# Mutating a minibinder against the copper chaperone PCu(A)C

The target was the copper chaperone PCu(A)C from an unclassified Leucobacter, or possibly one domain of it, and the binder had 64 residues. All structures and outcomes described here are predictions from a structural model, plausible but untested by experiment.

Target sequence: MLHLEHGWVRAGRDDVTGFFGTLHNSSGLEITVRGGRSPAANAVELHDIIQQHDGRKQMTQLANGITIPAQGSITLAPGGLHGMLIGLDHRLNDGERVQIALETNTAHVELTLTARRRPPTTSL

Starting design: MTALEKLLKLVRDFKKRHPDADVEVYEWSKRTYEVYVDDSFHTFNKDGDNLILVDSDNPGKLNQ

In silico complex, binder last:
Amino acid sequence: MLHLEHGWVRAGRDDVTGFFGTLHNSSGLEITVRGGRSPAANAVELHDIIQQHDGRKQMTQLANGITIPAQGSITLAPGGLHGMLIGLDHRLNDGERVQIALETNTAHVELTLTARRRPPTTSL
Amino acid sequence: MTALEKLLKLVRDFKKRHPDADVEVYEWSKRTYEVYVDDSFHTFNKDGDNLILVDSDNPGKLNQ
Repeated sequence: MLHLEHGWVRAGRDDVTGFFGTLHNSSGLEITVRGGRSPAANAVELHDIIQQHDGRKQMTQLANGITIPAQGSITLAPGGLHGMLIGLDHRLNDGERVQIALETNTAHVELTLTARRRPPTTSL
Repeated sequence: MTALEKLLKLVRDFKKRHPDADVEVYEWSKRTYEVYVDDSFHTFNKDGDNLILVDSDNPGKLNQ
């Protein structure tokens, strides 16, 4: 099954914000996450920041989703592969709980994340 | 200077100008660092030895 470790949503943003964490696939089959939905937003998408060979950075929706190998993991983090909540119905406060349902090739995966202004992990 | 050394210098210089600022640095990958200053965030990707600011809610804060 999929489990999100160290999950969080960036608080304090209007309209669009990111969500992050490490998705672990503890099953014996690969799982593809194509997107999701949330009562807090109009859309839930997966994005990456792609460096063009001319040096520009471009945030790009991954329409085919992400694939997590059996017994593997994938990390959603700022500045790289990440989740997006688009069309927030309000600016999220620090500590606010956010429900996100990920849509996968096997089943919906229900997540409850906490909005935070700073990551829940240890700093450098 | 490497990208990390540039980032740490940027933070160190900012803290000298703003000794009471609450600053944290996070490494998300070999490619990506973040700096949090009080209520703001600053996400950088590295490009070789350079830092590229890719997201922030207060661009330019670290140069003030």

The binder met the target mainly through a four-stranded sheet. Its first strand, from D22 to W28, followed the target's tail from R118 to L124. Binder W28, E34 and T43 gathered around target P78, while binder E34, Y36, F41 and D55 faced target R10 and R13. Binder I52 and V54 rested on target K57. Each design was compared with its parent, the best design up to that point.

## 1. E24D and E27R

E24D with E27R: no predicted change in binding. On the first strand, the shorter D24 kept the salt bridge to target R118 but gave up packing against R118 and S123, while R27 only grazed target L124. Charge may have mattered more than reach at position 24. The starting design remained the parent.

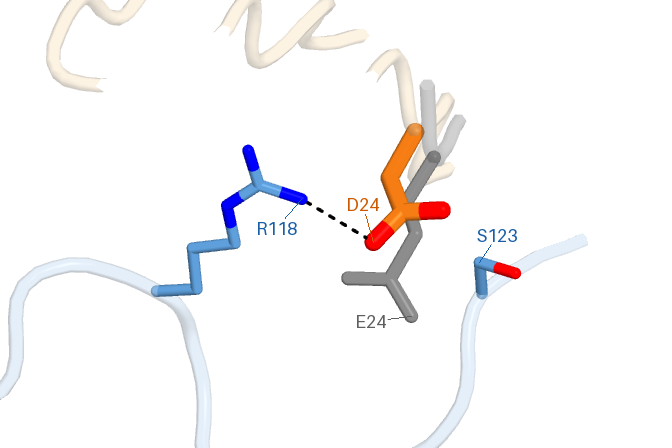
E24D beside target R118 and S123, with the old side chain gray, the new one orange and target residues blue. Here and below, any dashes link polar atoms that lie close in one sampled model; the discussion ignores those that don't recur across predictions.

## 2. V25I and D55E

Predicted binding with V25I and D55E held. I25 preserved both the packing and the backbone hydrogen bond with target L124, and E55, on the fourth strand, still paired with target R13. These conservative mutations were not retained.

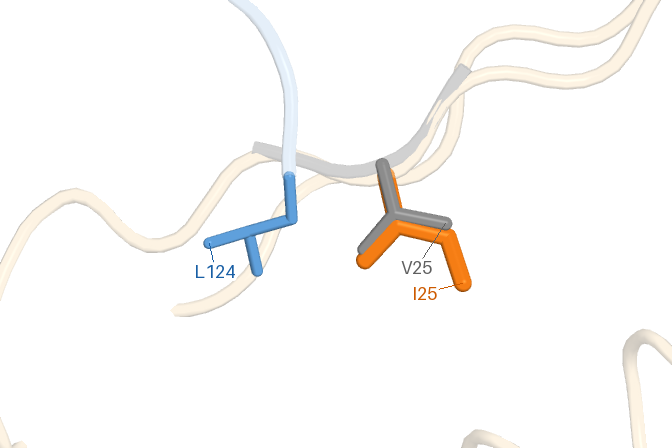
V25I beside target L124.

## 3. R31P and F41V

With R31P and F41V in place, the binder was predicted to underperform the parent. In the binder's loop, proline could not replace the hydrogen bond from R31 to the backbone of target I49. On the third strand, valine scarcely reached target R10 and R13, against which phenylalanine had packed. Either loss could have been responsible, and both mutations were discarded.

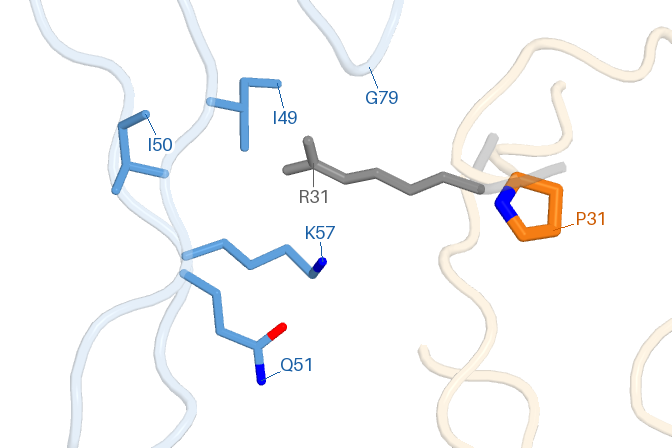
R31P with target I49, Q51 and K57.

## 4. N45S and D57N

The variant carrying N45S and D57N was expected to be better able to bind the target, and it became the parent. Third-strand position 45 exchanged a hydrogen bond to the backbone of target G79 for packing on target K57, which also gained a hydrogen bond from the backbone of binder K46. The binder's loop residue 57 made no steady contact as either aspartate or asparagine. The two effects could not be separated.

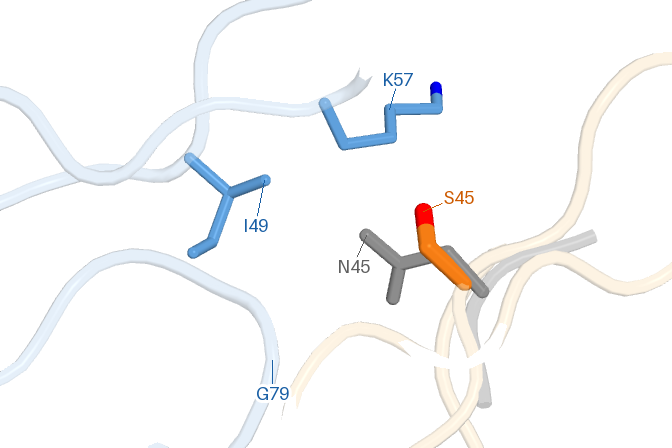
N45S with target I49, K57 and G79.

## 5. V37I, H42L and S45N

Introduced into the parent, V37I, H42L and S45N produced no net change in computed binding. N45 recovered its bond to target G79, while binder K46 lost its bond to target K57. Position 37 still only brushed target R118, and position 42 remained out of steady contact. The parent was kept.

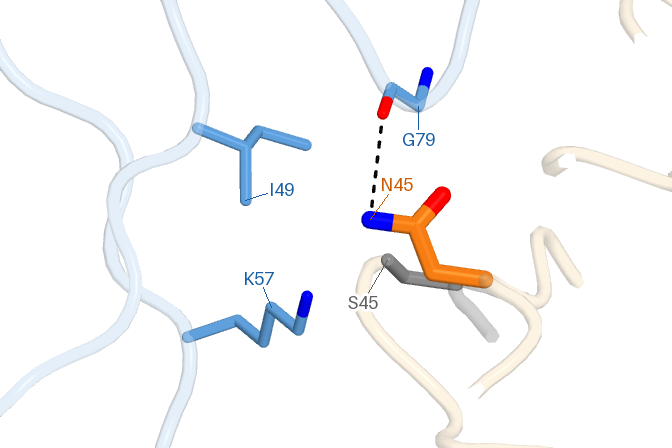
S45N with target I49, K57 and G79.

## 6. D38A and T43S

With D38A and T43S, the modelled binder held the target far less firmly. Lacking threonine's methyl group, S43 no longer packed on target P78. In the loop, A38 kept its backbone hydrogen bond to target R118, but binder D22 lost its hold on that arginine. Removing a nearby acid may have unsettled R118, although neither mutation was tested alone. Both were dropped.

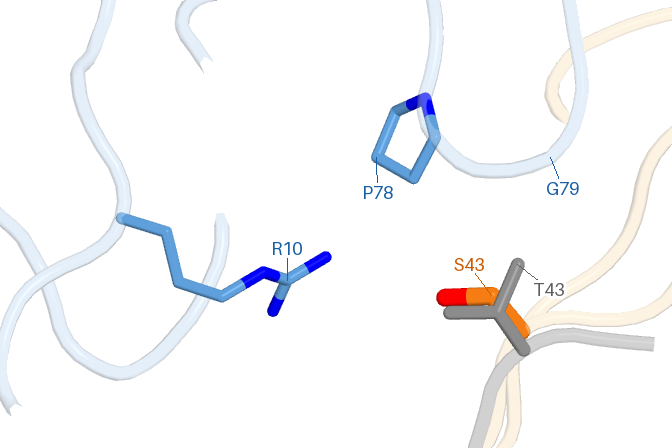
T43S with target R10, P78 and G79.

## 7. Y26I

Y26I: a worse binder, by prediction. The first-strand tyrosine had spanned target P119, T122 and S123, whereas isoleucine packed only on P119. A broad ring probably supported the extended tail better than a compact, branched side chain could. Tyrosine stayed.

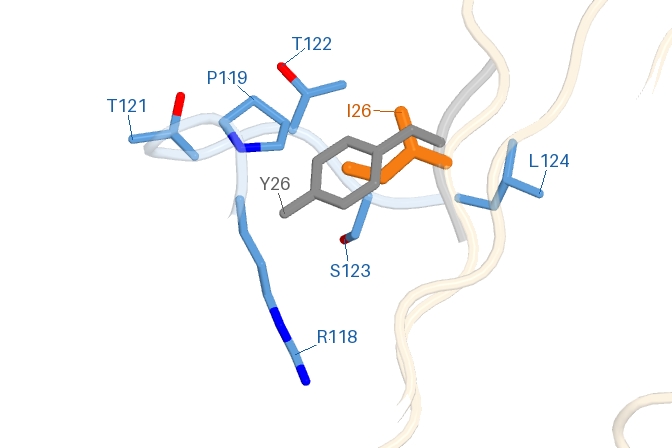
Y26I along the target's tail, including P119, T122 and S123.

## 8. Y26S and F41E

Predicted binding with Y26S and F41E worsened sharply. The model could not place this binder reliably, so its contacts were unknown. The design had lost the ring under the target's tail and the ring against target R10 and R13, which plausibly removed too much packing surface. It was abandoned.

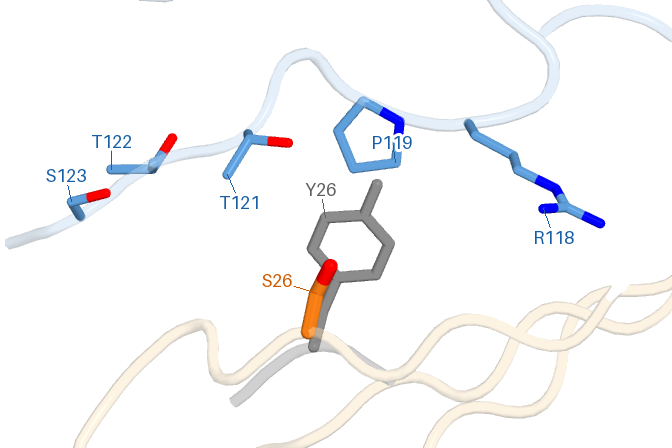
Y26S with target P119, T122 and S123.

## 9. D22Q, E27Q and F41E

With D22Q, E27Q and F41E in place, the binder appeared in the model to fall far below the parent, again without a dependable binding position. D22Q removed a charge that had paired with target R118, and E27Q altered a neighbour of target L124. F41E, shared with design 8, was a suspect: a carboxylate may be a poor substitute for a ring, even beside arginines. None was kept.

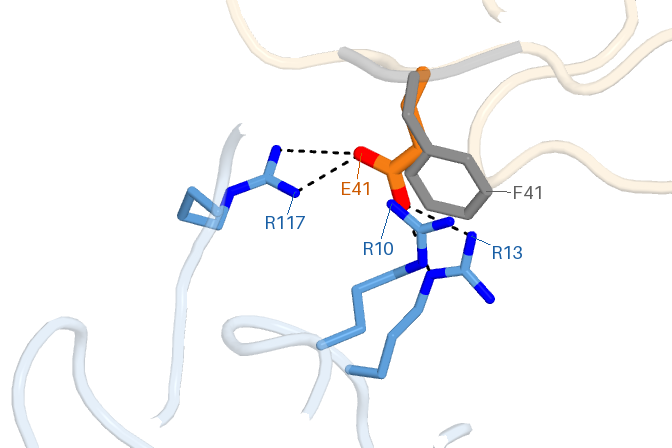
F41E with target R10, R13 and R117.

## 10. V37I

The V37I variant was predicted to be about as able to bind the target as its parent. Both side chains at this second-strand position lay at the fringe of target R118, so the added carbon offered little. The parent was unchanged.

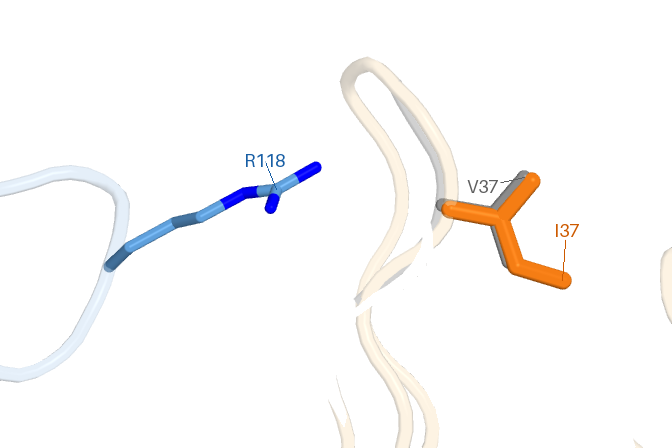
V37I near target R118.

## 11. E27I, W28I and D38E

Introduced together, E27I, W28I and D38E produced a large loss in predicted binding. Tryptophan had covered target W8, A77, P78 and P119, but isoleucine reached only the prolines. I27 still packed on target L124 and E38 kept its backbone bond to R118, although binder D22 disengaged from that arginine. The lost ring was a likely contributor, and the design was set aside.

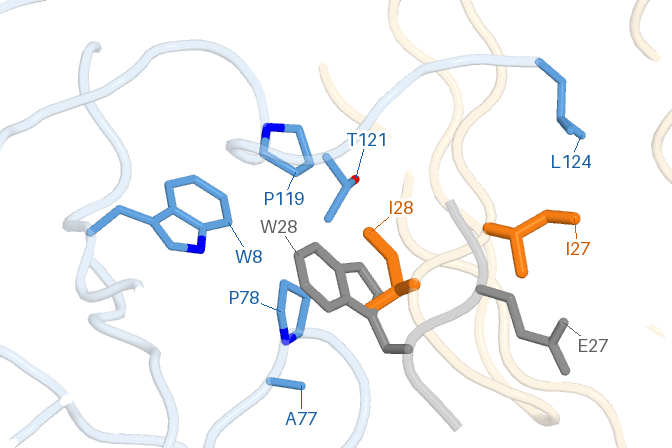
W28I and E27I with target W8, A77, P78, P119 and L124.

## 12. F14Y, T32A and V37I

With F14Y, T32A and V37I, the binder was predicted to hold the target more firmly, and all three passed into the new parent. The contacts did not explain the gain. Position 14, in the helix, made no steady target contact, and second-strand A32 packed on target G79 as threonine had. Because V37I alone had been neutral, the benefit presumably involved one or both of the others.

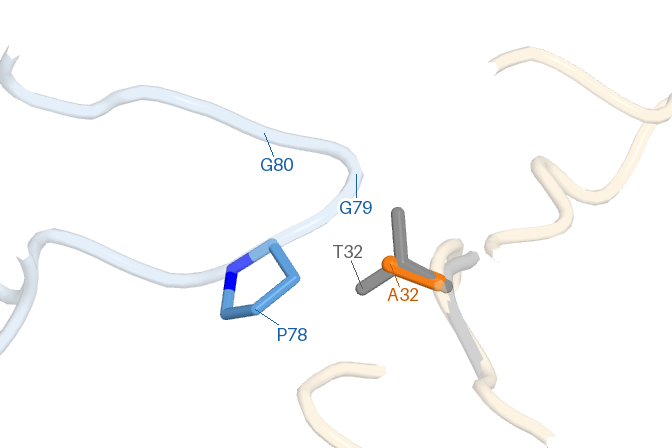
T32A beside target P78, G79 and G80.

## 13. W28T, R31D and A32I

W28T with R31D and A32I: a much worse binder in the prediction. Threonine barely met the target patch around A77, P78 and P119, and lost W8 entirely. I32 still packed on target G79, and position 31, disengaged in this parent, remained so. Suspicion again fell on the missing tryptophan, and the parent stood.

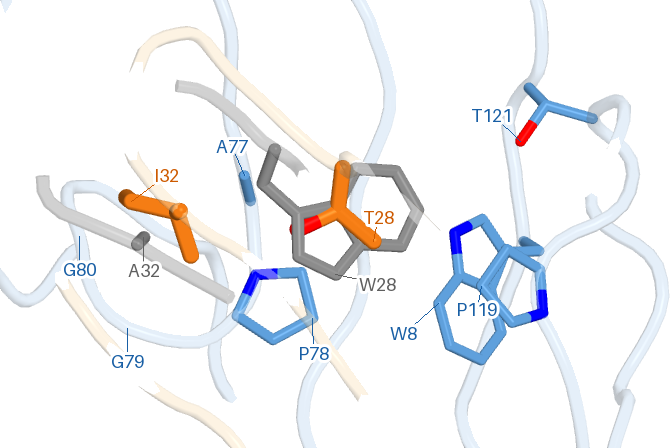
W28T and A32I with target W8, A77, P78, G79 and P119.

## 14. L4Y and E24L

Computed binding with L4Y and E24L worsened greatly. Leucine at position 24 could form no salt bridge with target R118 and hardly contacted it, while binder Y36 lost its hydrogen bond to target R10. In the helix, position 4 gave up only a glancing contact with target L124. The lost charge was the more evident explanation, though not isolated. Neither mutation was kept.

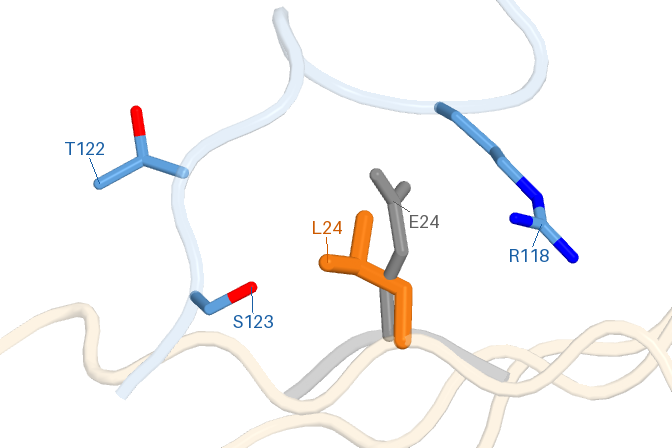
E24L with target R118, T122 and S123.

## 15. E24D and I52V

With E24D and I52V in place, the binder was expected to underperform the parent. D24 retained the salt bridge to target R118, but on the fourth strand the shorter V52 lost its packing on target K57. Since E24D had been tolerated in design 1, I52V was the likelier cause. Both were left behind.

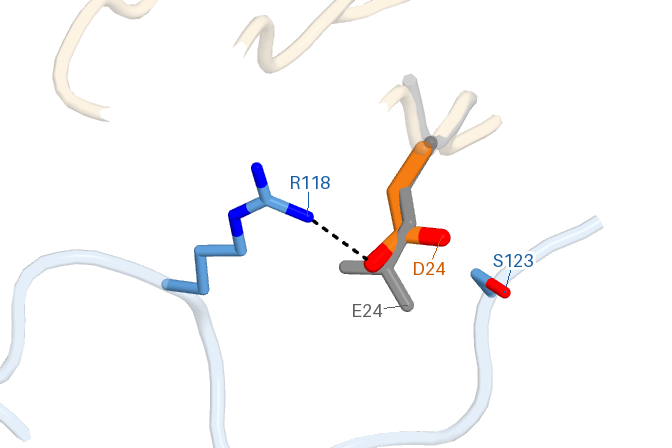
E24D beside target R118 and S123.

## 16. S45N

The S45N variant was predicted to be better able to bind the target, and it became the parent. Asparagine packed on target K57 while also hydrogen bonding to the backbone of target G79. Reaching both apparently outweighed the hydrogen bonds that binder S45 and K46 had made to K57. This mutation had accompanied a neutral result in design 5, so its value may have depended on the surrounding sequence.

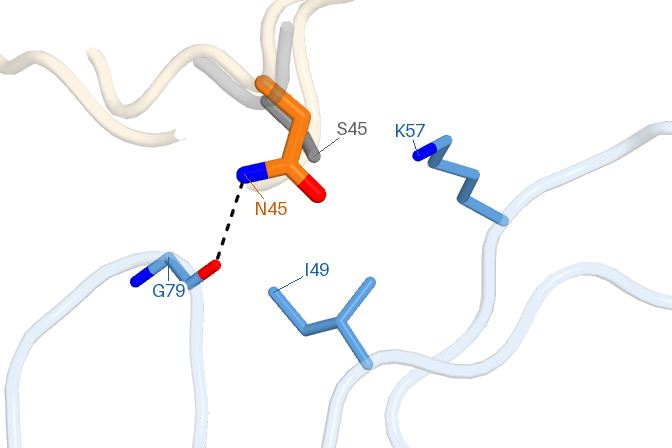
S45N with target I49, K57 and G79.

## 17. D22E, W28F and R31Q

Introduced into the parent, D22E, W28F and R31Q produced a loss in modelled binding. E22 kept its charge but slipped away from target R118. F28 covered target A77, P78 and P119 yet missed W8. Q31 lacked the salt bridge to target D48 and the bond to the I49 backbone that arginine made in this parent. Any of these could have contributed, and none was adopted.

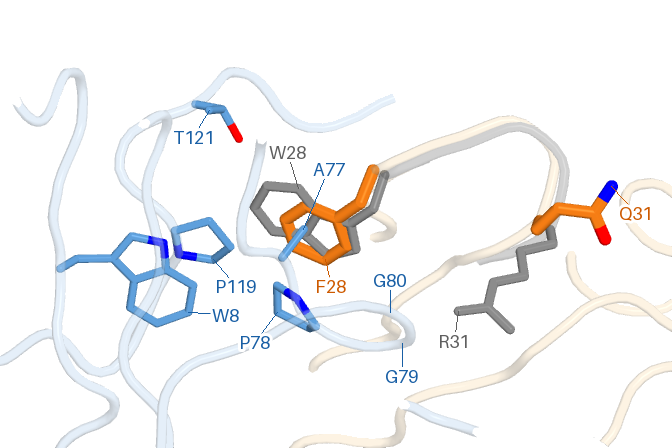
W28F and R31Q with target W8, A77, P78 and P119.

## 18. E24D and E27K

With E24D and E27K, the binder was computed to hold the target about as firmly. D24 again paired with target R118, and K27 packed on target L124 despite the reversed charge. As in design 1, position 27 seemed indifferent to the sign of its charge. The parent was retained.

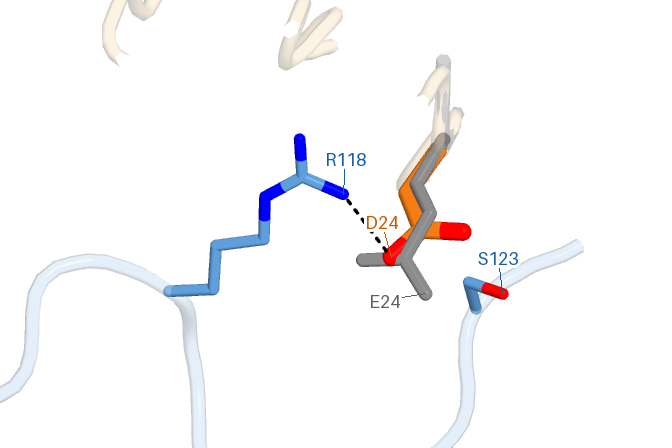
E24D with target R118 and S123.

## 19. E24Q, E27D and R31E

E24Q with E27D and R31E: a far worse predicted binder. Q24 kept its packing but offered target R118 a hydrogen bond in place of a salt bridge. E31 lost the contacts with target D48 and I49, and its charge may have been repelled by D48. D27 still packed on target L124. The charge changes at 24 and 31 were the probable causes, and the design was rejected.

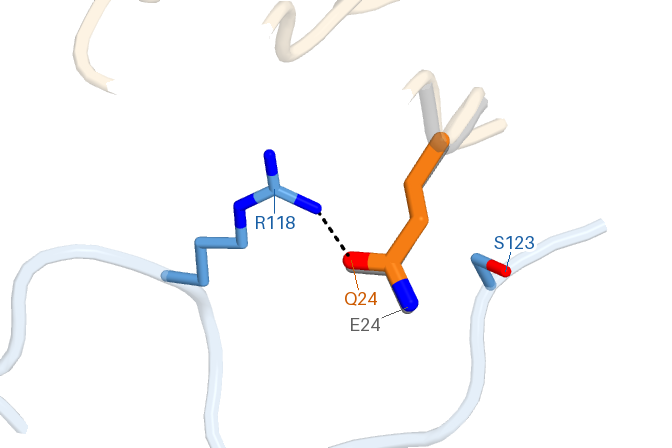
E24Q beside target R118 and S123.

## The final design

Design 16 was the best overall, with a confidently modelled interface and far better predicted binding than the start. It carried F14Y, T32A, V37I and D57N, with position 45 back at its original asparagine.

Final sequence: MTALEKLLKLVRDYKKRHPDADVEVYEWSKRAYEVYIDDSFHTFNKDGDNLILVDSNNPGKLNQ

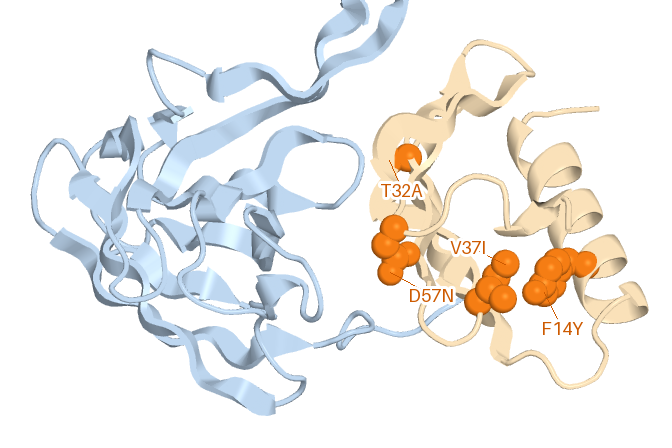
The final complex, with the target pale blue, the binder pale orange and side chains that differ from the start as orange spheres.

## What the target wants from a binder

The predictions favored broad aromatic side chains on the binder's sheet: Y26 against the target's tail, W28 across target W8, A77, P78 and P119, and F41 against target R10 and R13. They also favored acids around target R118, with aspartate at binder positions 22 and 38 and either acid at 24. Binder V25 paired with the backbone of target L124, and binder E34 and Y36 engaged target R10 in the final interface, though the latter two were never varied.

Elsewhere, the preferred binder residues were R31 toward target D48 and I49, T43 on target P78, N45 between target G79 and K57, and I52 on K57. Binder position 27 tolerated either charge. The changes to avoid were shrinking the aromatic residues, removing negative charge near target R118, and trimming binder T43 or I52. Most of these were tested alongside other mutations, so the evidence was most direct for Y26 and N45.